# Nanobody substitutions against ribosomal protein bL25

The target is large ribosomal subunit protein bL25, or possibly one domain of it.

Target sequence: MTIEIQAQQRADQGSSASRRLRRAGVVPGVVYGAGKAAVAISFDHNTLYYALQKEGFHSSILNLVIDGATEQVFVRDVQMHAFKPQVQHIDFQRVDANTVIEAKVPFKFINGEISPAVKMNGKIIGHLLNAAVVRCLPANLPAAIEVDLSTLVAGESVHLSSIKLPEGVEFASLRSGKDLSVARA

Starting nanobody, numbered sequentially rather than by an antibody scheme: QVQLVESGGGLVQAGGSLRLSCTASGRTSNIGAMAWFRQAPGKERDRVSAIHFLFGKTWYHDSVKGRFTISRDNAKNTVYLQMNSLKPEDTAVYYCAAYVLNPRSPGGYDLYWGQGTQVTVSS

Computed backbone of the complex, before any changes:
Amino acid sequence: MTIEIQAQQRADQGSSASRRLRRAGVVPGVVYGAGKAAVAISFDHNTLYYALQKEGFHSSILNLVIDGATEQVFVRDVQMHAFKPQVQHIDFQRVDANTVIEAKVPFKFINGEISPAVKMNGKIIGHLLNAAVVRCLPANLPAAIEVDLSTLVAGESVHLSSIKLPEGVEFASLRSGKDLSVARA
Amino acid sequence: QVQLVESGGGLVQAGGSLRLSCTASGRTSNIGAMAWFRQAPGKERDRVSAIHFLFGKTWYHDSVKGRFTISRDNAKNTVYLQMNSLKPEDTAVYYCAAYVLNPRSPGGYDLYWGQGTQVTVSS
């Protein structure tokens, strides 16, 4: 099922305009890619925030409706306040089926409760990363990356290199040689 | 309307650990983030840690980075604060707070508070 989000095209841009929009409860954004010019857009904050909460919004092809016209896009970036539930900016990239994309995909941690670290040693597993950037073709974009913690031992960490990814998907940071820790016991 | 119930406070020796829990009930679908605050006697209430319900992004006050870990159990509407390597200066009443979206409020949200749970770290 394809998620739909409503936006309005905007003419004003820049930091001053963006701050003004956010004070009015409107989130500035941009849509770009697929060889077309970038278009500045805006969203009602709370409507956008509820849409962002839907499972797979970040990792799915979306129908972006701009003043009644629909484009297929995916979320490229979401800028959040450090601790308040406020979206500051959102970037969308237009779908091109033959172009590799980079998208931030959330982790889904499973089976931590049956791990040796928890069962044998009573440890609390710390989630060091809650999402990672992947590279793949649009058709291969996963909604979430499962991290199976069933074998995690006290004092050890799970790294990106140890996580099984669907076919056609790779971690962007591993391409640059950064094998980040995702969870630790 | 959201109700928050904290648990897990208590007395612990310096260097020890505690885990705080906060369970949200009521109209929880509008919660955008949850946080832990603390208030020591005679001091103002300070934000200690927060977790966005969107993407699980976490934030920590510098005084607790590396020692405290905030986490969330989506299935139980529960947020935890794992506090390790506790120091006497961590002694405070710890409050759970929920940032609940409300477009009519300044900043677009309301804060809801729990009753607080006492954490005492003896030297």
């Amino acid at each position: 099922m394809t998620i739909e989000i409503q936006a309005q095209q905007r003419a004003d841009q820049g930091s001053s305009a963006s701050r003004r929009l956010r004070r009015a409860g409107v989130v500035p954004g941009v849509v770009y890619g697929a060889g077309k010019a970038a278009v500045a857009i805006s969203f009602d904050h709370n409507t956008l925030y509820y849409a962002l909460q839907k499972e797979g919004f970040h990792s799915s092809i979306l129908n972006l409706v701009i003043d009644g016209a629909t484009e297929q896009v995916f979320v490229r970036d979401v800028q959040m306040h450090a601790f308040k539930p406020q979206v500051q900016h959102i970037d969308f990239q237009r779908v091109d089926a033959n172009t590799v994309i980079e998208a931030k995909v959330p982790f889904k941690f499973i089976n931590g409760e049956i791990s040796p670290a928890v069962k044998m040693n009573g440890k609390i597993i710390g989630h060091l990363l809650n999402a990672a950037v992947v590279r793949c073709l649009p058709a291969n974009l996963p909604a979430a990356i499962e991290v199976d913690l069933s074998t995690l031992v006290a004092g050890e960490s799970v790294h990106l290199s140890s996580i099984k990814l669907p076919e056609g998907v790779e971690f962007a940071s591993l391409r640059s040689g950064k094998d980040l820790s995702v969870a630790r016991a | 309307q959201v109700q928050l119930v904290e648990s897990g406070g208590g007395l612990v020796q310096a260097g020890g650990s505690l885990r705080l829990s906060c369970t949200a009930s009521g109209r929880t679908s509008n919660i955008g983030a949850m946080a832990w605050f603390r208030q020591a006697p005679g001091k103002e209430r300070d934000r200690v840690s927060a977790i966005h319900f969107l993407f699980g992004k976490t934030w920590y006050h510098d005084s607790v980075k590396g020692r405290f870990t905030i986490s969330r159990d989506n299935a139980k509407n529960t947020v935890y604060l794992q506090m390790n390597s506790l120091k006497p200066e961590d002694t405070a009443v710890y409050y759970c707070a929920a940032y609940v979206l409300n477009p009519r409020s300044p900043g677009g949200y309301d804060l809801y508070w729990g009753q607080g749970t006492q954490v005492t770290v003896s030297s």

All structures and changes in binding here come from computation, not experiment.

## 1. His52 to Gln, Thr58 to Val

Changing the binder's CDR2 residues His52 to Gln and Thr58 to Val is expected to help. His52 lies against target Met80 and Phe83 and hydrogen-bonds to the backbone of His81 and Ala82. Gln52 bonds to the backbone of target His81 and Lys84, so its flexible amide may suit this loop better. Position 58 makes no lasting contact either way, though its effect is not isolated. This mutant becomes the parent, the design on which further substitutions are made.

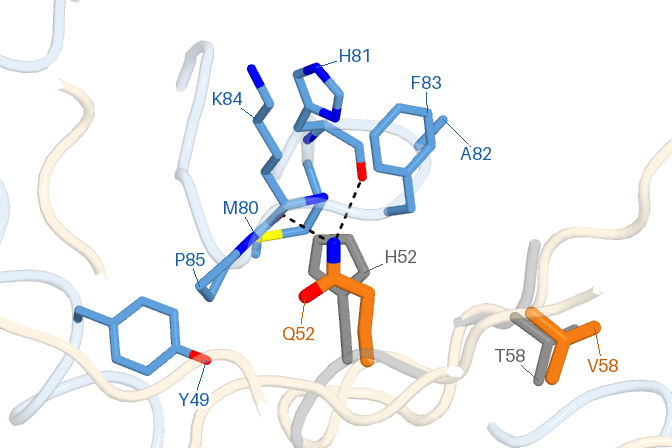
His52 to Gln and Thr58 to Val, with old side chains gray, new ones orange, and target residues, including His81 and Lys84, blue. In every panel, a dashed line is a polar contact in that particular model; only those that persist from model to model count as bonds in the text.

## 2. Ala33 to Ser, Tyr99 to Val

With Ala33 to Ser in CDR1 and Tyr99 to Val in CDR3, the nanobody is predicted to bind far worse. In the parent, Ala33 grazes target Phe83 and Pro85, while Tyr99 rests on Lys84 and Pro85. Valine may be too short to replace that ring, but the mutant cannot be placed reliably. The parent stays.

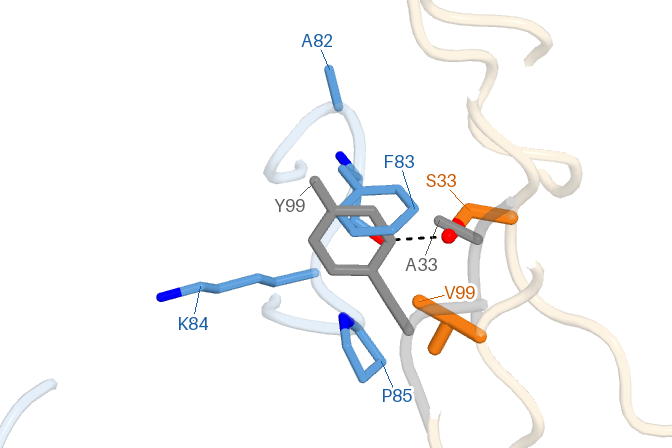
Tyr99 to Val and Ala33 to Ser, with target Phe83, Lys84 and Pro85.

## 3. Leu54 to Met, Phe55 to Tyr, Tyr109 to Leu

Together, Leu54 to Met, Phe55 to Tyr and Tyr109 to Leu are predicted to boost binding. In CDR2, Met54 keeps leucine's contacts with target Tyr49, Leu52 and Met80, but not Gln53. Tyr55 stays against target His58 and Val78, trades Leu52 for Met80, and gains a hydrogen bond to His58, plausibly through its new hydroxyl.

In CDR3, Leu109 retains target Lys84 and Pro85 and adds Gln86. Binder Gln52 also settles against target Phe83 and Lys84, and binder Lys57 bonds to the His81 backbone. The credit cannot be divided, and all three substitutions carry forward.

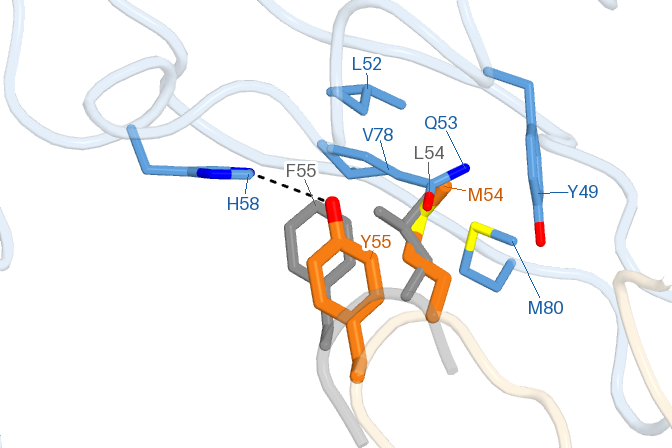
Leu54 to Met and Phe55 to Tyr, with target Tyr49, Leu52, His58, Val78 and Met80.

## 4. Gly32 to Ser, Gly108 to Leu

The pairing of Gly32 to Ser and Gly108 to Leu is expected to hurt badly. Gly32 only brushes target Tyr49 and Pro85, as Gly108 does Asn46, and the mutant has no dependable bound model. These binder loops may need glycine's small size or backbone freedom. Neither substitution is kept.

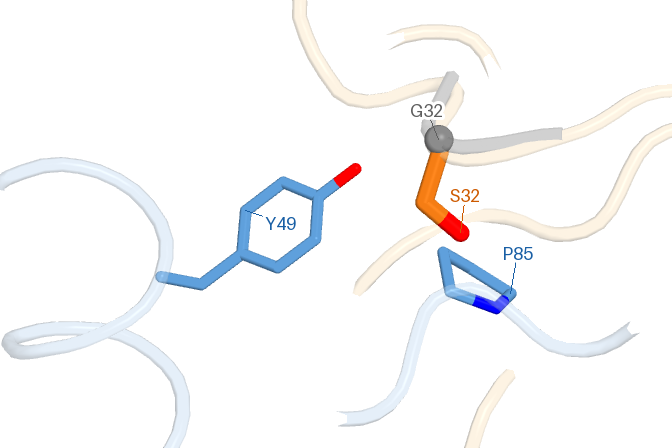
Gly32 to Ser overlaid on the parent's pose, with target Tyr49 and Pro85.

## 5. Gln52 to Val, Tyr55 to Phe, Trp59 to Val

A mutant combining Gln52 to Val, Tyr55 to Phe and Trp59 to Val is far inferior by the score. Its placement is uncertain, but valine cannot reproduce Gln52's bonds to the target backbone, and phenylalanine has no hydroxyl for target His58. Shrinking Trp59 probably also uncovers target Ala82 and Phe83. The parent stands.

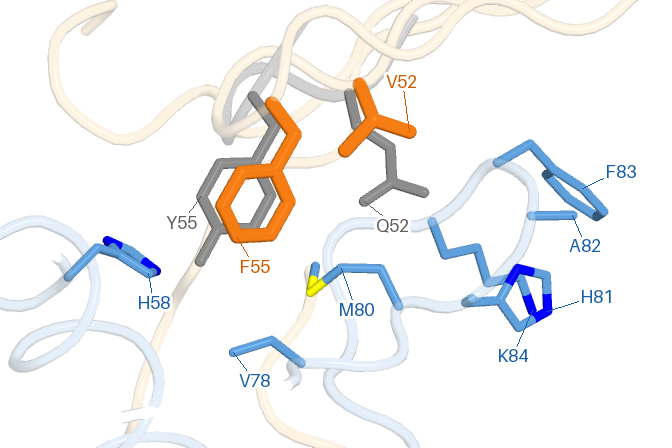
Gln52 to Val and Tyr55 to Phe, with target His58, Met80, His81 and Lys84.

## 6. Tyr99 to Phe, Leu101 to Phe

Substituting Tyr99 to Phe and Leu101 to Phe is predicted to be very harmful. Both parent residues touch target Pro85, with Tyr99 also on Lys84 and Leu101 on Tyr49. The missing hydroxyl or the added bulk could be responsible, but no trustworthy complex emerges to distinguish them. Both are dropped.

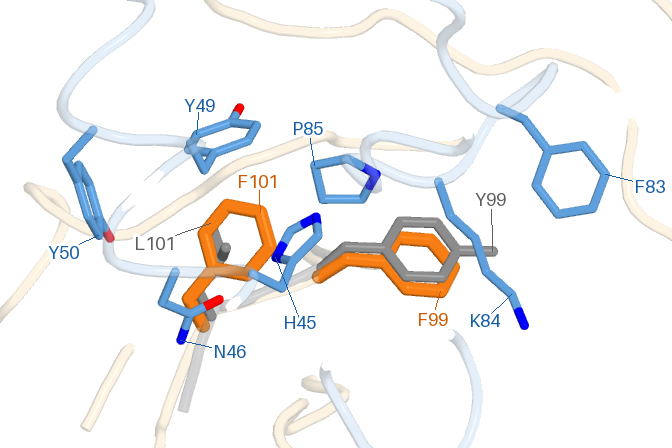
Leu101 to Phe and Tyr99 to Phe on the parent's pose, with target Tyr49, Lys84 and Pro85.

## 7. Ala33 to Gly, Gln52 to Ala, Tyr99 to Val

Ala33 to Gly, Gln52 to Ala and Tyr99 to Val are predicted to diminish binding sharply. All three shorten side chains that meet the target between Met80 and Pro85, which likely costs both packing and hydrogen bonds. The binding mode is unresolved, and the parent is retained.

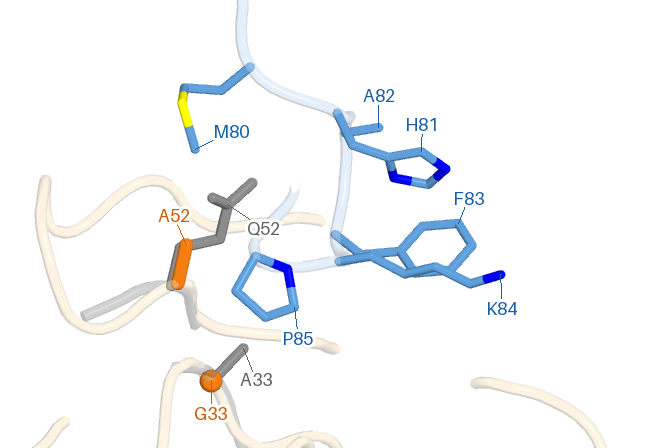
Gln52 to Ala and Ala33 to Gly on the parent's pose, with target Met80 through Pro85.

## 8. Asn30 to Gly, Tyr55 to Val, Tyr99 to Arg

Carrying Asn30 to Gly, Tyr55 to Val and Tyr99 to Arg, this mutant is predicted to bind much worse. It gives up the side chains that hydrogen-bond to target Tyr50 and His58, and Arg99 would bring positive charge near target Lys84. Without a reliable structure, these explanations remain tentative. None of the three is adopted.

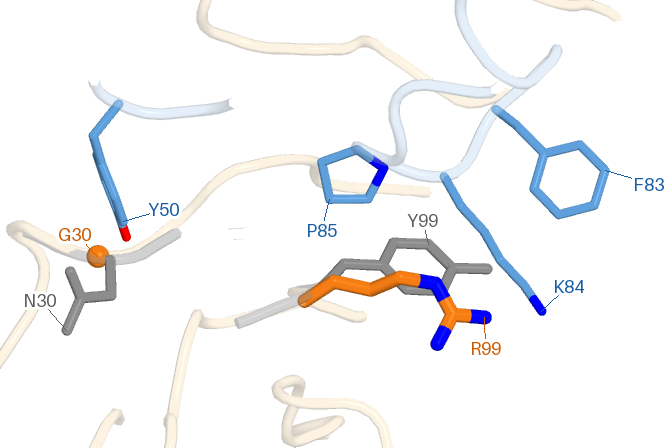
Tyr99 to Arg and Asn30 to Gly on the parent's pose, with target Tyr50, Lys84 and Pro85.

## 9. Gly32 to Arg, Ala50 to Gly, Gly108 to Ala

The set Gly32 to Arg, Ala50 to Gly and Gly108 to Ala is expected to hurt greatly. Arginine may crowd target Tyr49 and Pro85, while Gly50 lacks the methyl that meets target Phe83. As in mutant 4, both parent glycines are replaced and no convincing pose results. The parent is unchanged.

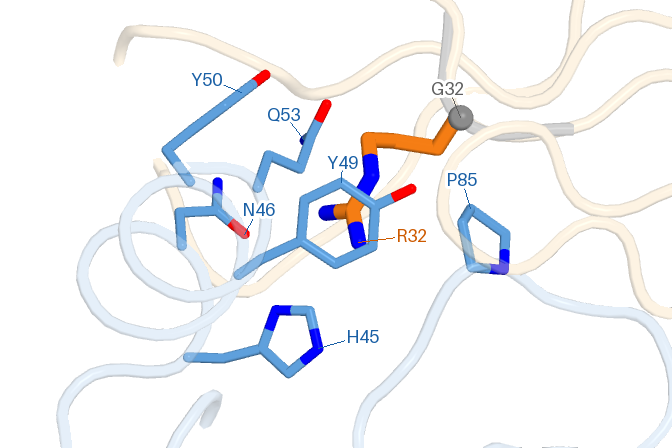
Gly32 to Arg on the parent's pose, with target Tyr49, Tyr50 and Pro85.

## 10. Gly32 to Asn, Tyr99 to Lys, Asn102 to Ser

Introducing Gly32 to Asn, Tyr99 to Lys and Asn102 to Ser is predicted to be strongly harmful. Asn102 only skims target Asn46, so suspicion falls more on enlarging Gly32 or replacing the ring beside target Lys84 with a like charge. The mutant's own contacts are uncertain, and it is set aside.

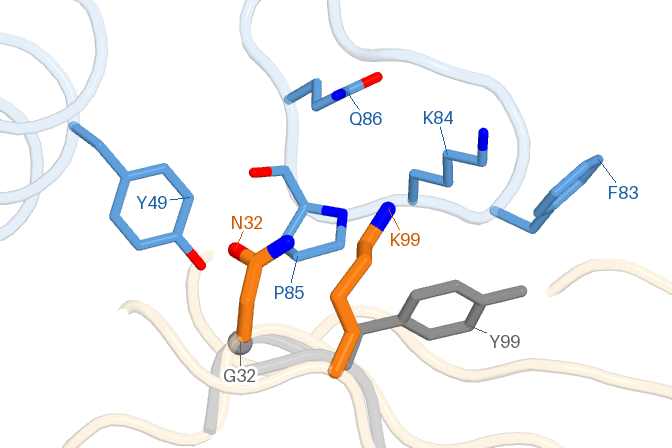
Tyr99 to Lys and Gly32 to Asn on the parent's pose, with target Tyr49, Lys84 and Pro85.

## 11. Pro106 to Ser, Gly108 to Asp

With Pro106 to Ser and Gly108 to Asp in CDR3, the nanobody is predicted to bind better. Pro106 has no persistent partner, whereas Ser106 hydrogen-bonds to target Asp44 and the backbone of His45 and Asn46. Serine offers a hydroxyl and a backbone NH that proline lacks, which may suit this polar start of a helix.

The backbones of binder Asn102 and Gly107 gain bonds to target Asn46, and binder Leu101 reaches Tyr50. Asp108 loses glycine's faint touch on target Asn46 but could influence loop shape. Both substitutions join the parent.

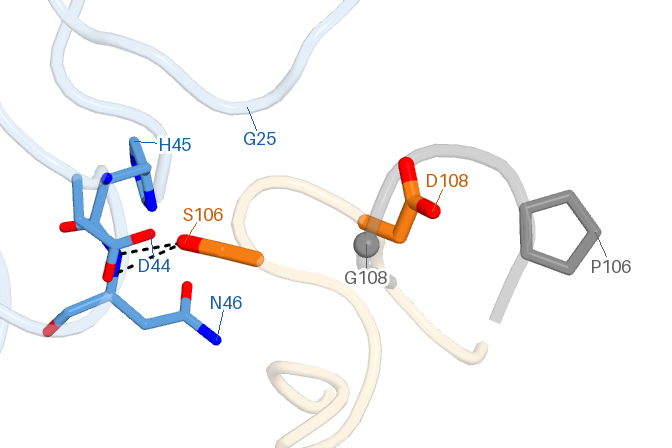
Pro106 to Ser and Gly108 to Asp, with the old binder laid onto the new pose beside target Asp44, His45 and Asn46.

## 12. Gln52 to Met, Leu101 to Phe, Ser106 to Pro

Gln52 to Met, Leu101 to Phe and Ser106 to Pro are predicted to diminish binding severely. Met52 still lies along the target loop but loses glutamine's backbone bonds, and binder Lys57 lets go of target Met80, His81 and Ala82. Pro106 forfeits serine's bonds and merely grazes target Gly25, while Phe101 exchanges target Tyr50 for His45. Lost hydrogen bonding is the likeliest cause. The parent stays.

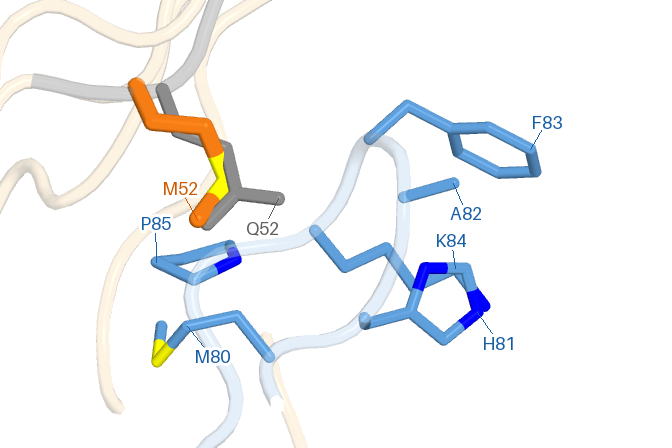
Gln52 to Met, with target Met80 through Pro85.

## 13. Asn102 to Ser, Gly107 to Ala

Changing Asn102 to Ser and Gly107 to Ala is predicted to be harmless, with no clear gain. Position 102 keeps its backbone bond to target Asn46. Ala107 touches target Ala24 instead of bonding to Asn46 and Gln86, and binder Ser106 loses its bond to His45. New packing may compensate, as Ser106 meets target Gly25 and His45 and binder Leu101 meets Asn46. Neither substitution is kept.

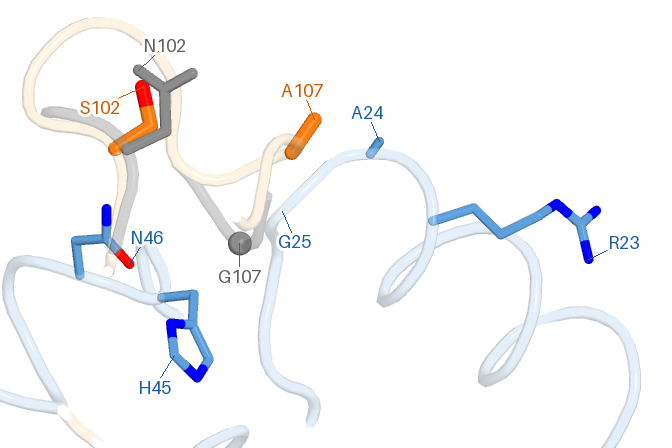
Gly107 to Ala and Asn102 to Ser, with target Ala24, Gly25 and Asn46.

## 14. Asn102 to Ser, Pro103 to Ile

Asn102 to Ser with Pro103 to Ile is expected to leave binding about the same. The bond from position 102 to target Asn46 survives, presumably because it uses the binder's backbone. Ile103 gives up only a glancing contact with that residue, and binder Gln52 loses its bond to target Ala82. The parent is retained.

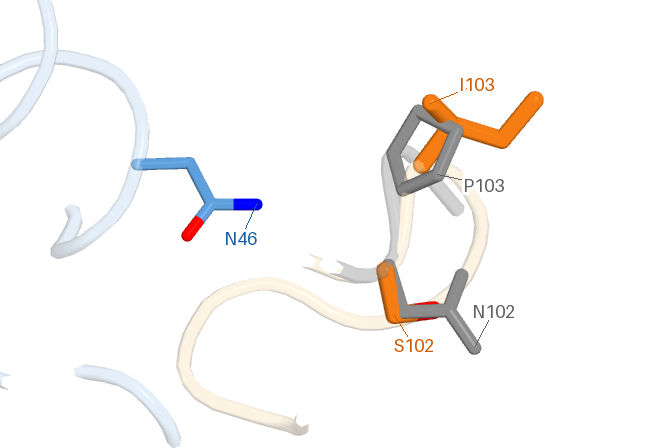
Asn102 to Ser and Pro103 to Ile, with target Asn46.

## 15. Leu101 to Phe, Leu109 to Pro

The mutant with Leu101 to Phe and Leu109 to Pro is inferior by the score. Phe101 keeps target Tyr49 but loses Tyr50 and Pro85, while Pro109 keeps target Pro85 and Gln86 but loses Lys84. The leucines seem to fit this surface better than either ring, and both remain.

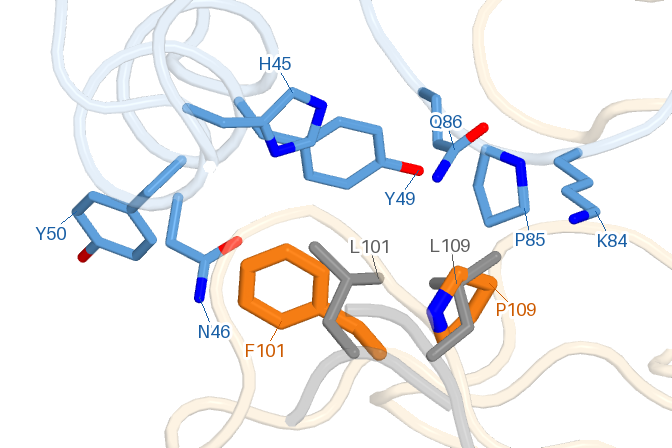
Leu101 to Phe and Leu109 to Pro, with target Tyr49, Tyr50, Lys84 and Pro85.

## The final design and what bL25 favors

Mutant 11 is the best overall and is predicted to bind far better than the start, with a confidently modelled interface. It carries Gln52, Met54, Tyr55, Val58, Ser106, Asp108 and Leu109.

Final sequence: QVQLVESGGGLVQAGGSLRLSCTASGRTSNIGAMAWFRQAPGKERDRVSAIQFMYGKVWYHDSVKGRFTISRDNAKNTVYLQMNSLKPEDTAVYYCAAYVLNPRSSGDLDLYWGQGTQVTVSS

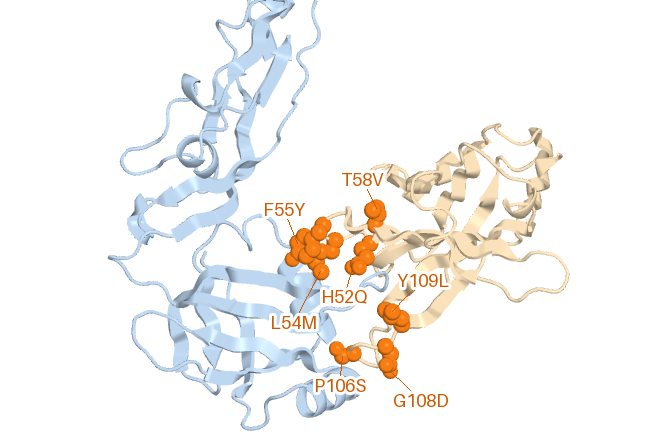
The final complex, with the target pale blue, the binder pale orange and side chains that differ from the start as orange spheres.

Because substitutions always come in groups, individual preferences are inferred. The predictions favor surrounding the target's His81 to Gln86 loop, with binder Gln52 and Lys57 bonding to its backbone and aromatic Trp59 and Tyr99 and aliphatic Leu101 and Leu109 covering its side chains. They also favor hydrophobic Met54 against the target helix at Tyr49 and Leu52, a hydrogen-bonding ring at binder position 55 for target His58, and small, polar Ser106 beside target Asp44 through Asn46.

The predictions disfavor combinations that replace binder Tyr99, enlarge Gly32, make position 52 nonpolar or put phenylalanine at 101. Binder positions 102, 103 and 107 appear more forgiving, at least of the substitutions tried.